The target is SecB from Bacteroidota, a chaperone that holds proteins unfolded for export. Its site comprises a strand running from serine to phenylalanine, the following loop and a neighbouring helical surface. The structures and binding outcomes here all come from computation, not measurement.

Target sequence: MSNPSTSNIQFESFSVRESHIKFNEPGKYKINIQFTPKGYIFINLNQFHLKLDVNIKDAEDKFEIKLSTISVFTYPEEASVDEYKQSLFILNAPAIVFPYIRAYISSLTALSGMPTLTLPTLNMANLGEELKANLSEVLD

Starting minibinder, 75 residues: SETLLMQLGPGVKVYLRRDKDGKIFLIIDVELENPQGEIDKARLEEVIPKDMSRAEIEAKGVKLVNAIIKVMRGQ

Modelled complex:
């Protein structure tokens, strides 16, 4: 008997390893945001590490924000990694992390005296497909 | 090129840089060890008025350093 309710991931941590904010000019901003996702599946540890790099840039180069983030998840020993690569790792994990990225950007811009940035609604399906193409299995 | 204005601690540095357009940037570089023993890095570059005094620049640098460290430690 396999109960689907036991197929999940546990969020363990979110870290911003590097951040760079450059404020060249005040004014109204027309923002563009780009994510660069990579995923690392540590088979012997039952861990999934999501590397989610973010570039937020004004169309007229009035500011730029770059983040390098790492989030750690654990998953059940009995989990099917092949199934998780098609679902939880590429859709649920990014969805869990995104609010933390939003909060970090809001905190950073507020402390630097910039106007609060509102992140646009993102197409999570496109991010998931890019992440799926950038998954790696790590054996220790 | 960047000119060191202040070093407020290990891995905590404040610079000034004039770019090719004559804009002056206040630059904050912070490196902190996280609970896992890894080095997290943050860099802020902010354009400042040309007529800002050295005392004002230094005060702003201290405030930004403290603010950035607070954000980094809150993760």
């Amino acid at each position: 008997m396999s109960n689907p309710s036991t197929s999940n991931i546990q969020f363990e941590s979110f870290s911003v390893r590097e951040s760079h904010i450059k404020f060249n000019e005040p004014g109204k901003y027309k923002i563009n945001i780009q994510f660069t996702p990579k995923g690392y599946i540590f088979i012997n540890l039952n861990q999934f590490h999501l590397k989610l790099d973010v570039n937020i840039k004004d169309a007229e180069d009035k500011f730029e924000i770059k983040l390098s983030t790492i989030s750690v998840f654990t998953y059940p020993e009995e989990a099917s990694v092949d199934e998780y690569k098609q679902s939880l790792f590429i859709l649920n994990a990014p969805a869990i992390v995104f609010p933390y990225i939003r909060a970090y950007i809001s905190s950073l811009t507020a402390l630097s005296g910039m106007p609060t940035l509102t992140l646009p609604t993102l197409n999570m399906a496109n991010l998931g497909e890019e992440l799926k193409a950038n998954l790696s299995e790590v054996l220790d | 090129s960047e000119t060191l204005l202040m070093q407020l601690g290990p891995g905590v540095k404040v610079y000034l840089r004039r770019d090719k357009d004559g804009k002056i940037f206040l630059i904050i570089d912070v490196e902190l060890e996280n609970p896992q023993g890894e080095i997290d890095k943050a860099r802020l570059e902010e354009v400042i008025p040309k007529d800002m005094s050295r005392a004002e620049i230094e005060a702003k640098g201290v405030k930004l350093v403290n603010a950035i460290i607070k954000v980094m430690r809150g993760q």

The binder's fourth strand pairs with the target's Arg17 to Phe23, while its helix rests against the target's Tyr104, Ser107 and Leu111. Each mutant is made from, and compared with, the best design so far, called the template.

## Mutant 1

Binder Glu45 hydrogen-bonds to target His20, lies against Lys22 and pairs its backbone with Ile21 and Phe23. Would p.Glu45Tyr make the binder better?

Prediction: Probably not; it looks far worse. No reliable complex emerges. A bulky, neutral ring may suit the space between histidine and lysine less well than a flexible acid.

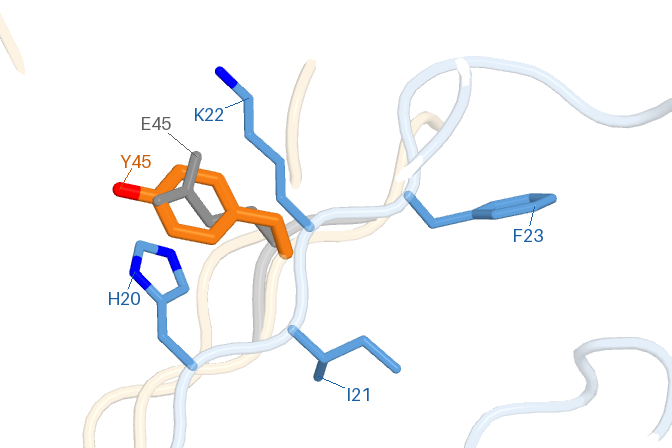
p.Glu45Tyr overlaid on the template's pose near target His20 and Lys22, with the old side chain gray, the new orange and target residues blue. In every panel, a dashed line is a polar contact in that particular model; the text goes by what most predictions agree on, which may be fewer bonds.

## Mutant 2

Binder Glu38 forms a salt bridge with target Arg17, Leu44 touches target Ile21, and Glu45 joins the strand pairing. Do p.Glu38Met, p.Leu44His and p.Glu45Pro together reduce binding?

Prediction: Yes, they reduce modelled binding sharply, leaving the placement uncertain. Proline lacks the amide hydrogen needed for pairing, though the lost charge or the more polar histidine could also contribute.

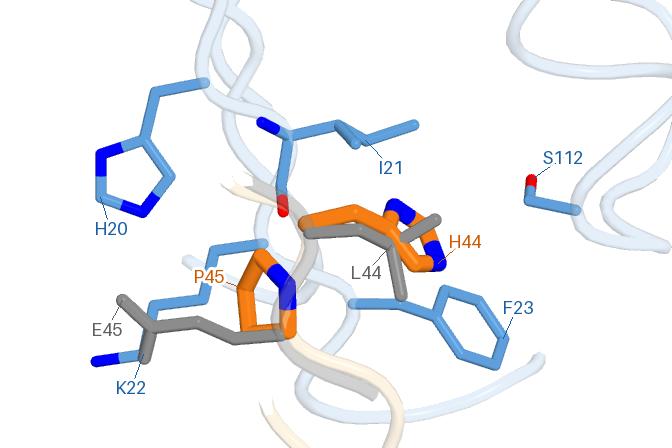
p.Glu45Pro and p.Leu44His overlaid on the template's pose near target His20 to Phe23.

## Mutant 3

Binder Asn34, on the third strand, only grazes target Arg17. Tighter or looser binding after p.Asn34Ala?

Prediction: Much looser, as computed. Alanine makes no lasting contact, the binder shifts, and its Ile39 and Asp40 lose contacts with target Arg17. Asparagine may support the local binder shape.

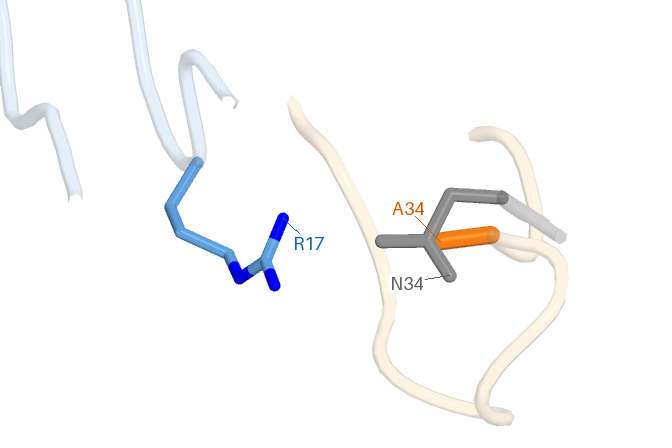
p.Asn34Ala beside target Arg17.

## Mutant 4

Binder Asp40 forms a salt bridge with target Arg17, Leu44 touches target Ile21, and terminal Gln75 has no stable partner. What is the expected binding outcome of p.Asp40Asn, p.Leu44Tyr and p.Gln75His?

Prediction: Probably improved binding, and this becomes the template. Asn40 hydrogen-bonds to target Ser15 and Arg17, Tyr44 reaches Ile21, Phe23 and Leu111, and His75 brushes Phe14 and Tyr104. New hydrogen bonds or broader hydrophobic packing could explain the gain.

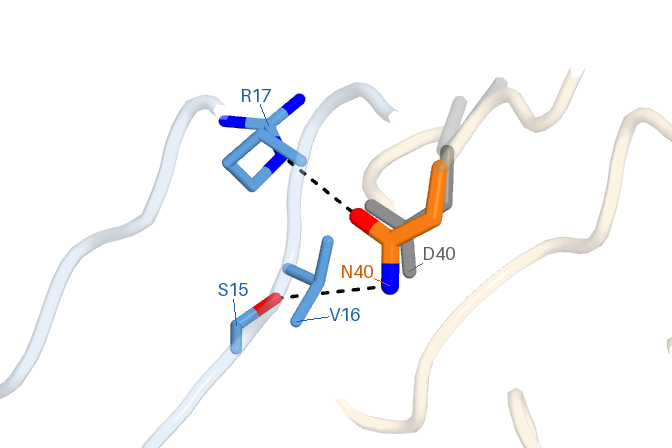
p.Asp40Asn beside target Ser15, Val16 and Arg17.

## Mutant 5

Ala67, in the binder's helix, now only skims target Leu111. Would p.Ala67Gly make the binder better?

Prediction: Probably, yes, and glycine joins the template. It skims target Leu111 just as alanine does, so the contacts leave the gain unexplained.

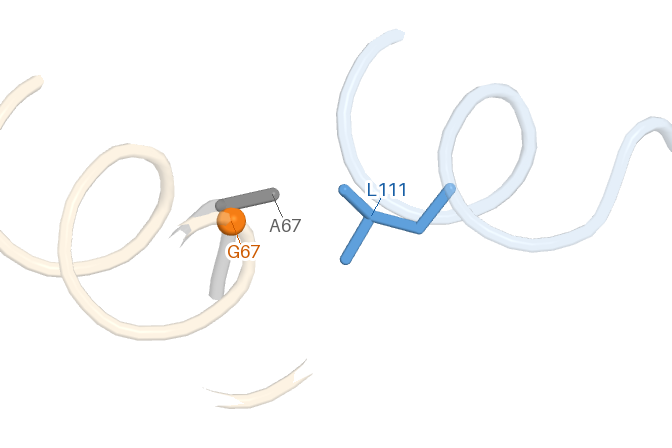
p.Ala67Gly beside target Leu111.

## Mutant 6

Binder His75 has no persistent target contact in this template. Does p.His75Gln reduce binding?

Prediction: No, predicted binding holds, and the template keeps histidine. Glutamine also lacks a partner, which suggests that mutant 4 owes its gain to position 40, position 44 or both.

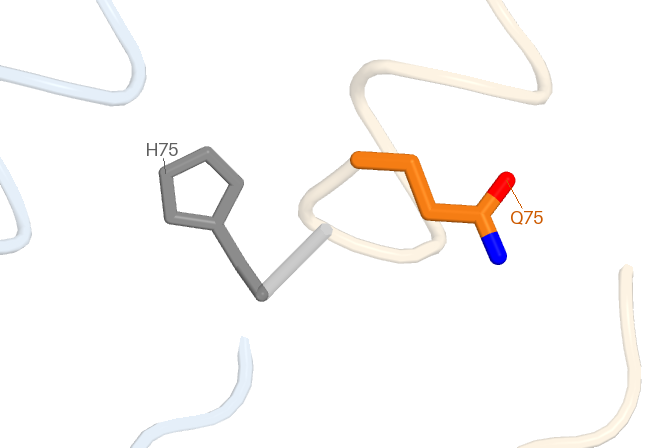
p.His75Gln with the old binder overlaid on the new pose and no target residue close enough to draw.

## Mutant 7

Binder Tyr44 sits against target Ile21 and Phe23. Tighter or looser binding after p.Tyr44Pro?

Prediction: Far looser in the model, with no dependable arrangement. Proline removes the aromatic surface and probably distorts the pairing strand.

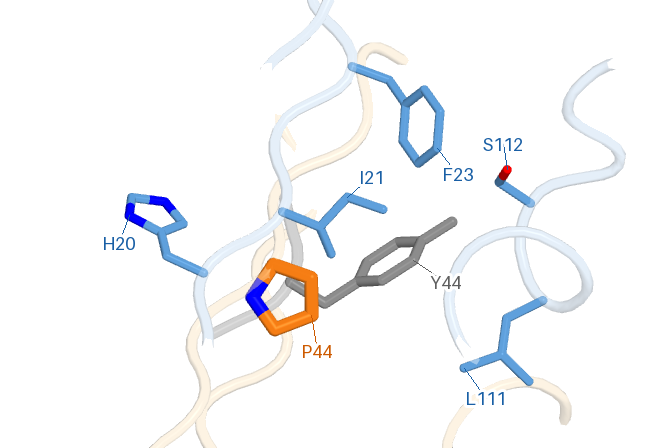
p.Tyr44Pro overlaid on the template's pose near target Ile21, Phe23 and Leu111.

## Mutant 8

Binder Phe25, on the third strand, leans on target Lys22 and Asn24. What is the expected binding outcome of p.Phe25Val?

Prediction: Probably unchanged binding, so the template stays. Valine loses those contacts, and binder Lys23 loses its hydrogen bond to target Asn24. Binder Arg17 also no longer sits near the like-charged target Lys22. The lost contacts may be minor, or offset by reduced repulsion.

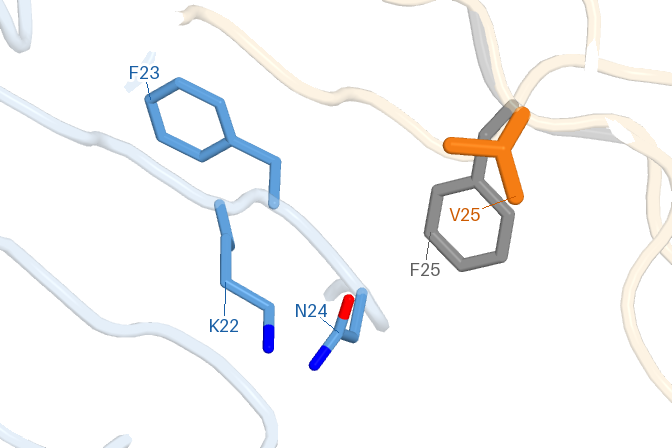
p.Phe25Val beside target Lys22, Phe23 and Asn24.

## Mutant 9

Binder Glu46 lies against target Phe23. Would p.Glu46Lys make the binder better?

Prediction: Probably not; it looks unchanged and is not kept. Lysine preserves the contact, suggesting that the side chain's carbons matter more than its charge. Elsewhere, binder Lys23 gains a salt bridge with target Glu25, and binder Phe25 leaves target Lys22.

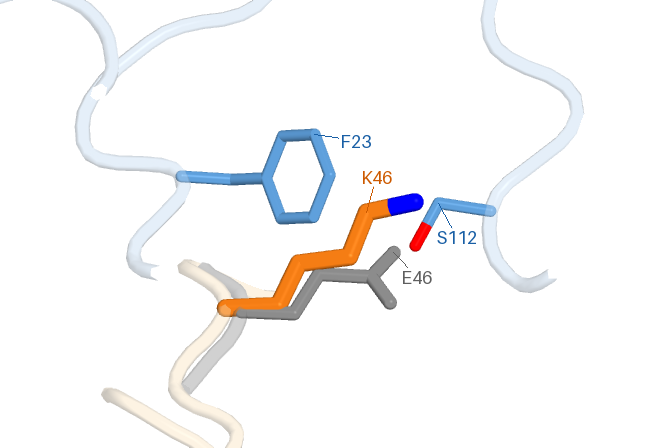
p.Glu46Lys beside target Phe23 and Ser112.

## Mutant 10

Binder Lys23 hydrogen-bonds to the backbone of target Asn24, Phe25 touches target Lys22 and Asn24, and Asn34 grazes target Ser15 and Arg17. Do p.Lys23Ile, p.Phe25Leu and p.Asn34His reduce binding?

Prediction: Yes, they reduce computed binding. None of the new residues keeps a stable target contact. Mutant 8 tolerates similar losses at binder positions 23 and 25, so suspicion falls on replacing Asn34, without proof.

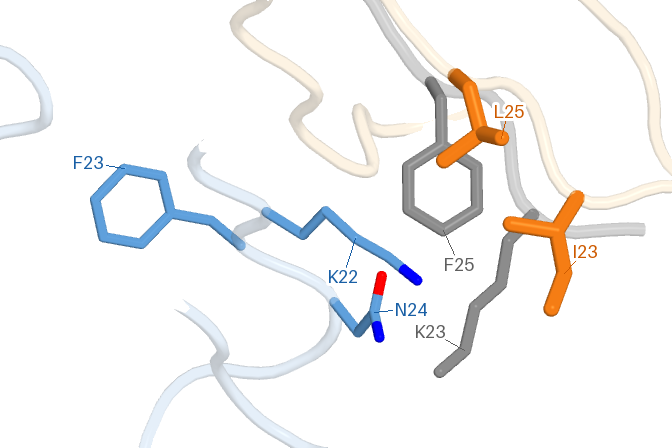
p.Phe25Leu and p.Lys23Ile beside target Lys22, Phe23 and Asn24.

## Mutant 11

Binder Glu38 pairs with target Arg17, Glu45 sits by target His20 and Lys22, and Val47 makes a backbone bond to target Phe23 while touching Asn24. Tighter or looser binding after p.Glu38Gln, p.Glu45Arg and p.Val47Thr?

Prediction: Much looser, with no trustworthy modelled complex. Removing acids and adding a positive charge probably suits this basic target strand poorly, though no mutation is isolated.

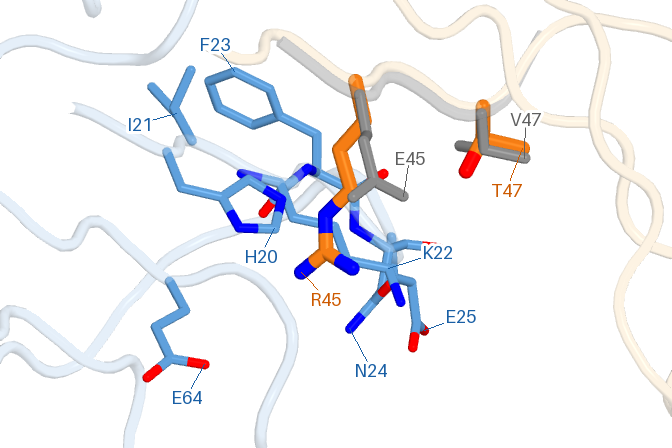
p.Glu45Arg and p.Val47Thr overlaid on the template's pose near target His20 to Glu25.

## Mutant 12

Binder Asn40 hydrogen-bonds to target Ser15 and Arg17, Tyr44 covers target Ile21 and Phe23, and Val47 meets target Phe23 and Asn24. What is the expected binding outcome of p.Asn40Glu, p.Tyr44Glu and p.Val47Ser?

Prediction: Probably greatly diminished binding, without a convincing placement. An acid facing hydrophobic residues is a plausible cause, as is the loss of strand-favouring valine.

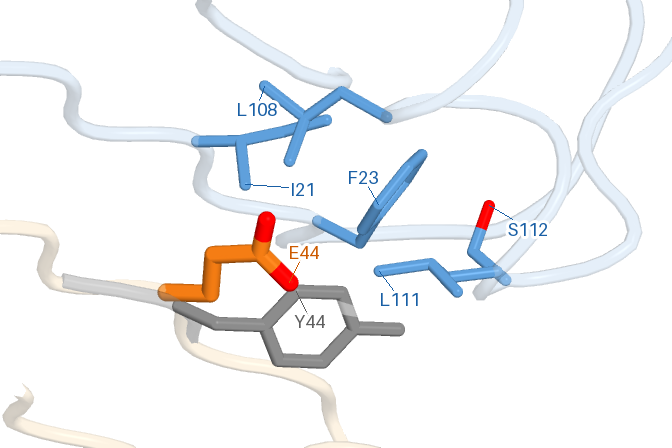
p.Tyr44Glu overlaid on the template's pose near target Ile21, Phe23, Leu108 and Leu111.

## Mutant 13

Binder His75 ends the chain without a steady partner. Would p.His75Met make the binder better?

Prediction: Probably not; it looks unchanged, and histidine stays. Methionine finds no partner either, so this end seems to contribute little.

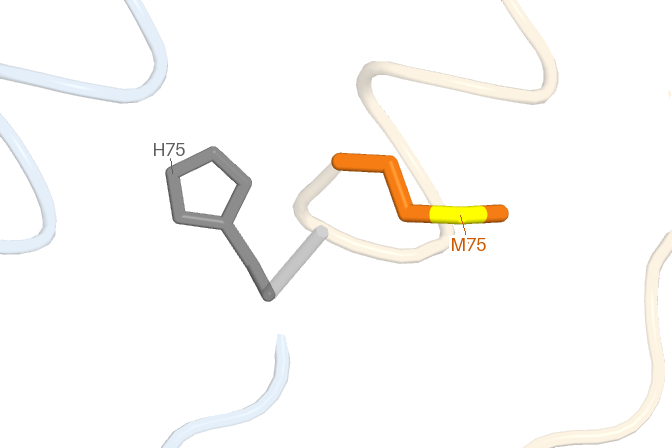
p.His75Met with the old binder overlaid on the new pose and no target residue close enough to draw.

## Mutant 14

Binder Arg43 pairs its backbone with target Ser19 and Ile21 and lies against His20. In the binder's helix, Ile68 touches target Leu111 and Met72 brushes target Tyr104. Do p.Arg43His, p.Ile68Ala and p.Met72Tyr reduce binding?

Prediction: Yes, expected binding falls steeply, and no reliable complex forms. Strand and helix change together, so disturbed packing in either could be responsible.

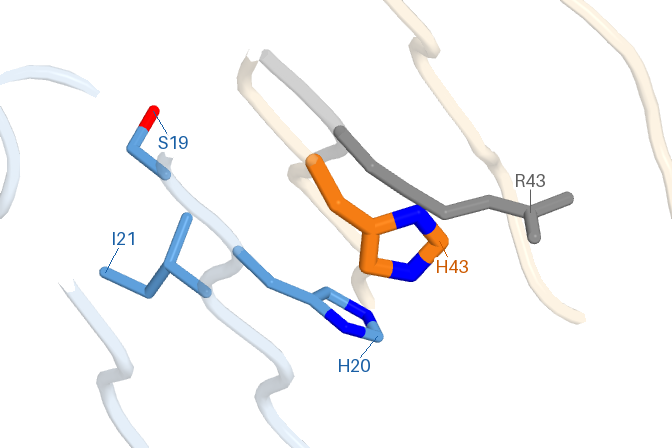
p.Arg43His overlaid on the template's pose near target Ser19, His20 and Ile21.

## Mutant 15

Binder Ile68 makes a hydrophobic contact with target Leu111. Tighter or looser binding after p.Ile68Asp?

Prediction: Far looser, as modelled, with the position of the binder unresolved. Aspartate probably buries a charge where nonpolar bulk is needed, and may also destabilise the helix.

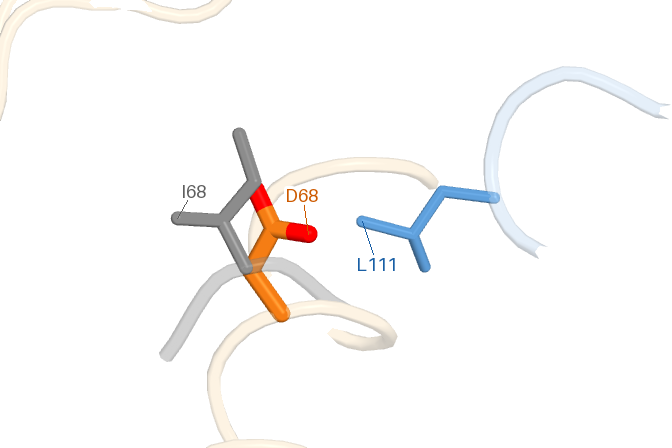
p.Ile68Asp overlaid on the template's pose near target Leu111.

## Mutant 16

Binder Tyr44 rests on target Ile21 and Phe23. What is the expected binding outcome of p.Tyr44Trp?

Prediction: Probably improved binding, making this the template. Tryptophan keeps those contacts and adds target Leu108, Leu111 and Ser112, so its larger ring likely fills the space between the target's strand and helix better. Binder Lys23 gains a salt bridge with target Glu25, while binder Phe25 leaves target Lys22 and binder Ile68 leaves target Leu111.

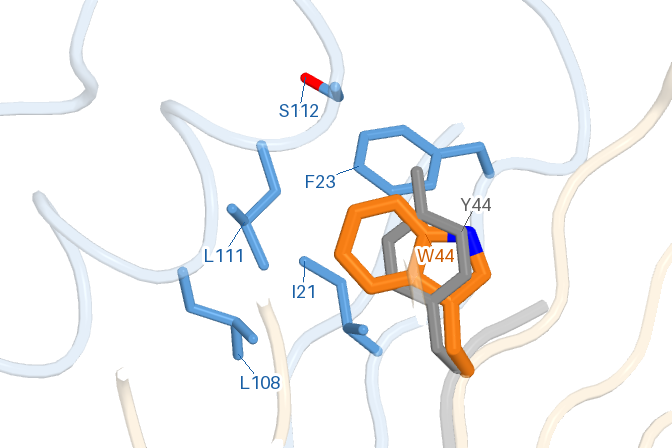
p.Tyr44Trp among target Ile21, Phe23, Leu108, Leu111 and Ser112.

## Mutant 17

Binder Glu38 lies along target Arg17 and forms a salt bridge with it. Would p.Glu38Asp make the binder better?

Prediction: Probably not; it looks unchanged, so glutamate stays. The shorter acid still touches the arginine but loses the bridge, which therefore seems dispensable.

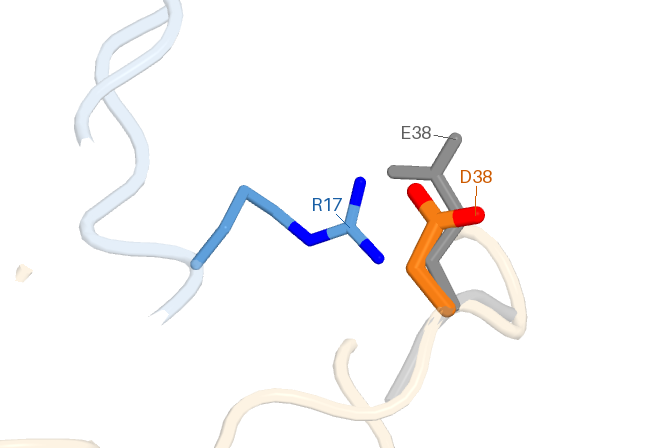
p.Glu38Asp beside target Arg17.

## What the target favours

The best design is mutant 16, predicted to bind far better than the start, with a confidently modelled interface. It carries p.Asp40Asn, p.Leu44Trp, p.Ala67Gly and p.Gln75His.

Final sequence: SETLLMQLGPGVKVYLRRDKDGKIFLIIDVELENPQGEINKARWEEVIPKDMSRAEIEAKGVKLVNGIIKVMRGH

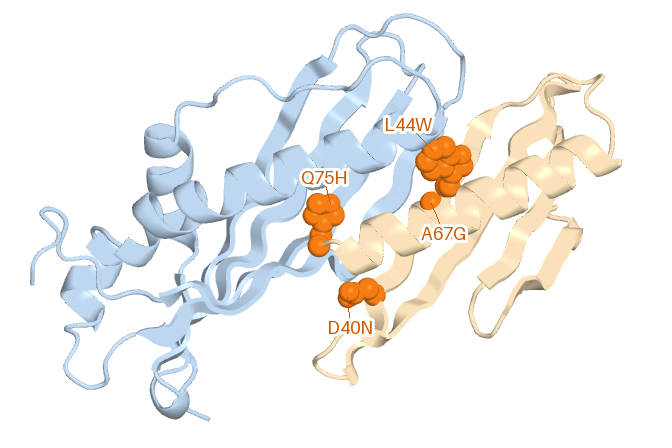
The final complex, with the target pale blue, the binder pale orange and side chains differing from the start as orange spheres.

The predictions favour a binder strand that pairs with target Arg17 to Phe23 through the backbones of binder positions 39, 41, 43, 45 and 47. They favour a large aromatic at 44, with tryptophan the best tried, and glutamate at 45 beside target His20 and Lys22. Polar side chains at 38 and 40 suit target Arg17.

On the binder's helix, Leu64 and Val71 cover the target's helical surface, and the predictions favour glycine at 67 and retaining hydrophobic Ile68. Asn34 also appears worth keeping, whereas positions 25, 46 and 75 tolerate the single substitutions tried. The predictions argue against proline in the pairing strand, replacing Glu45, and acids facing the target's hydrophobic patch.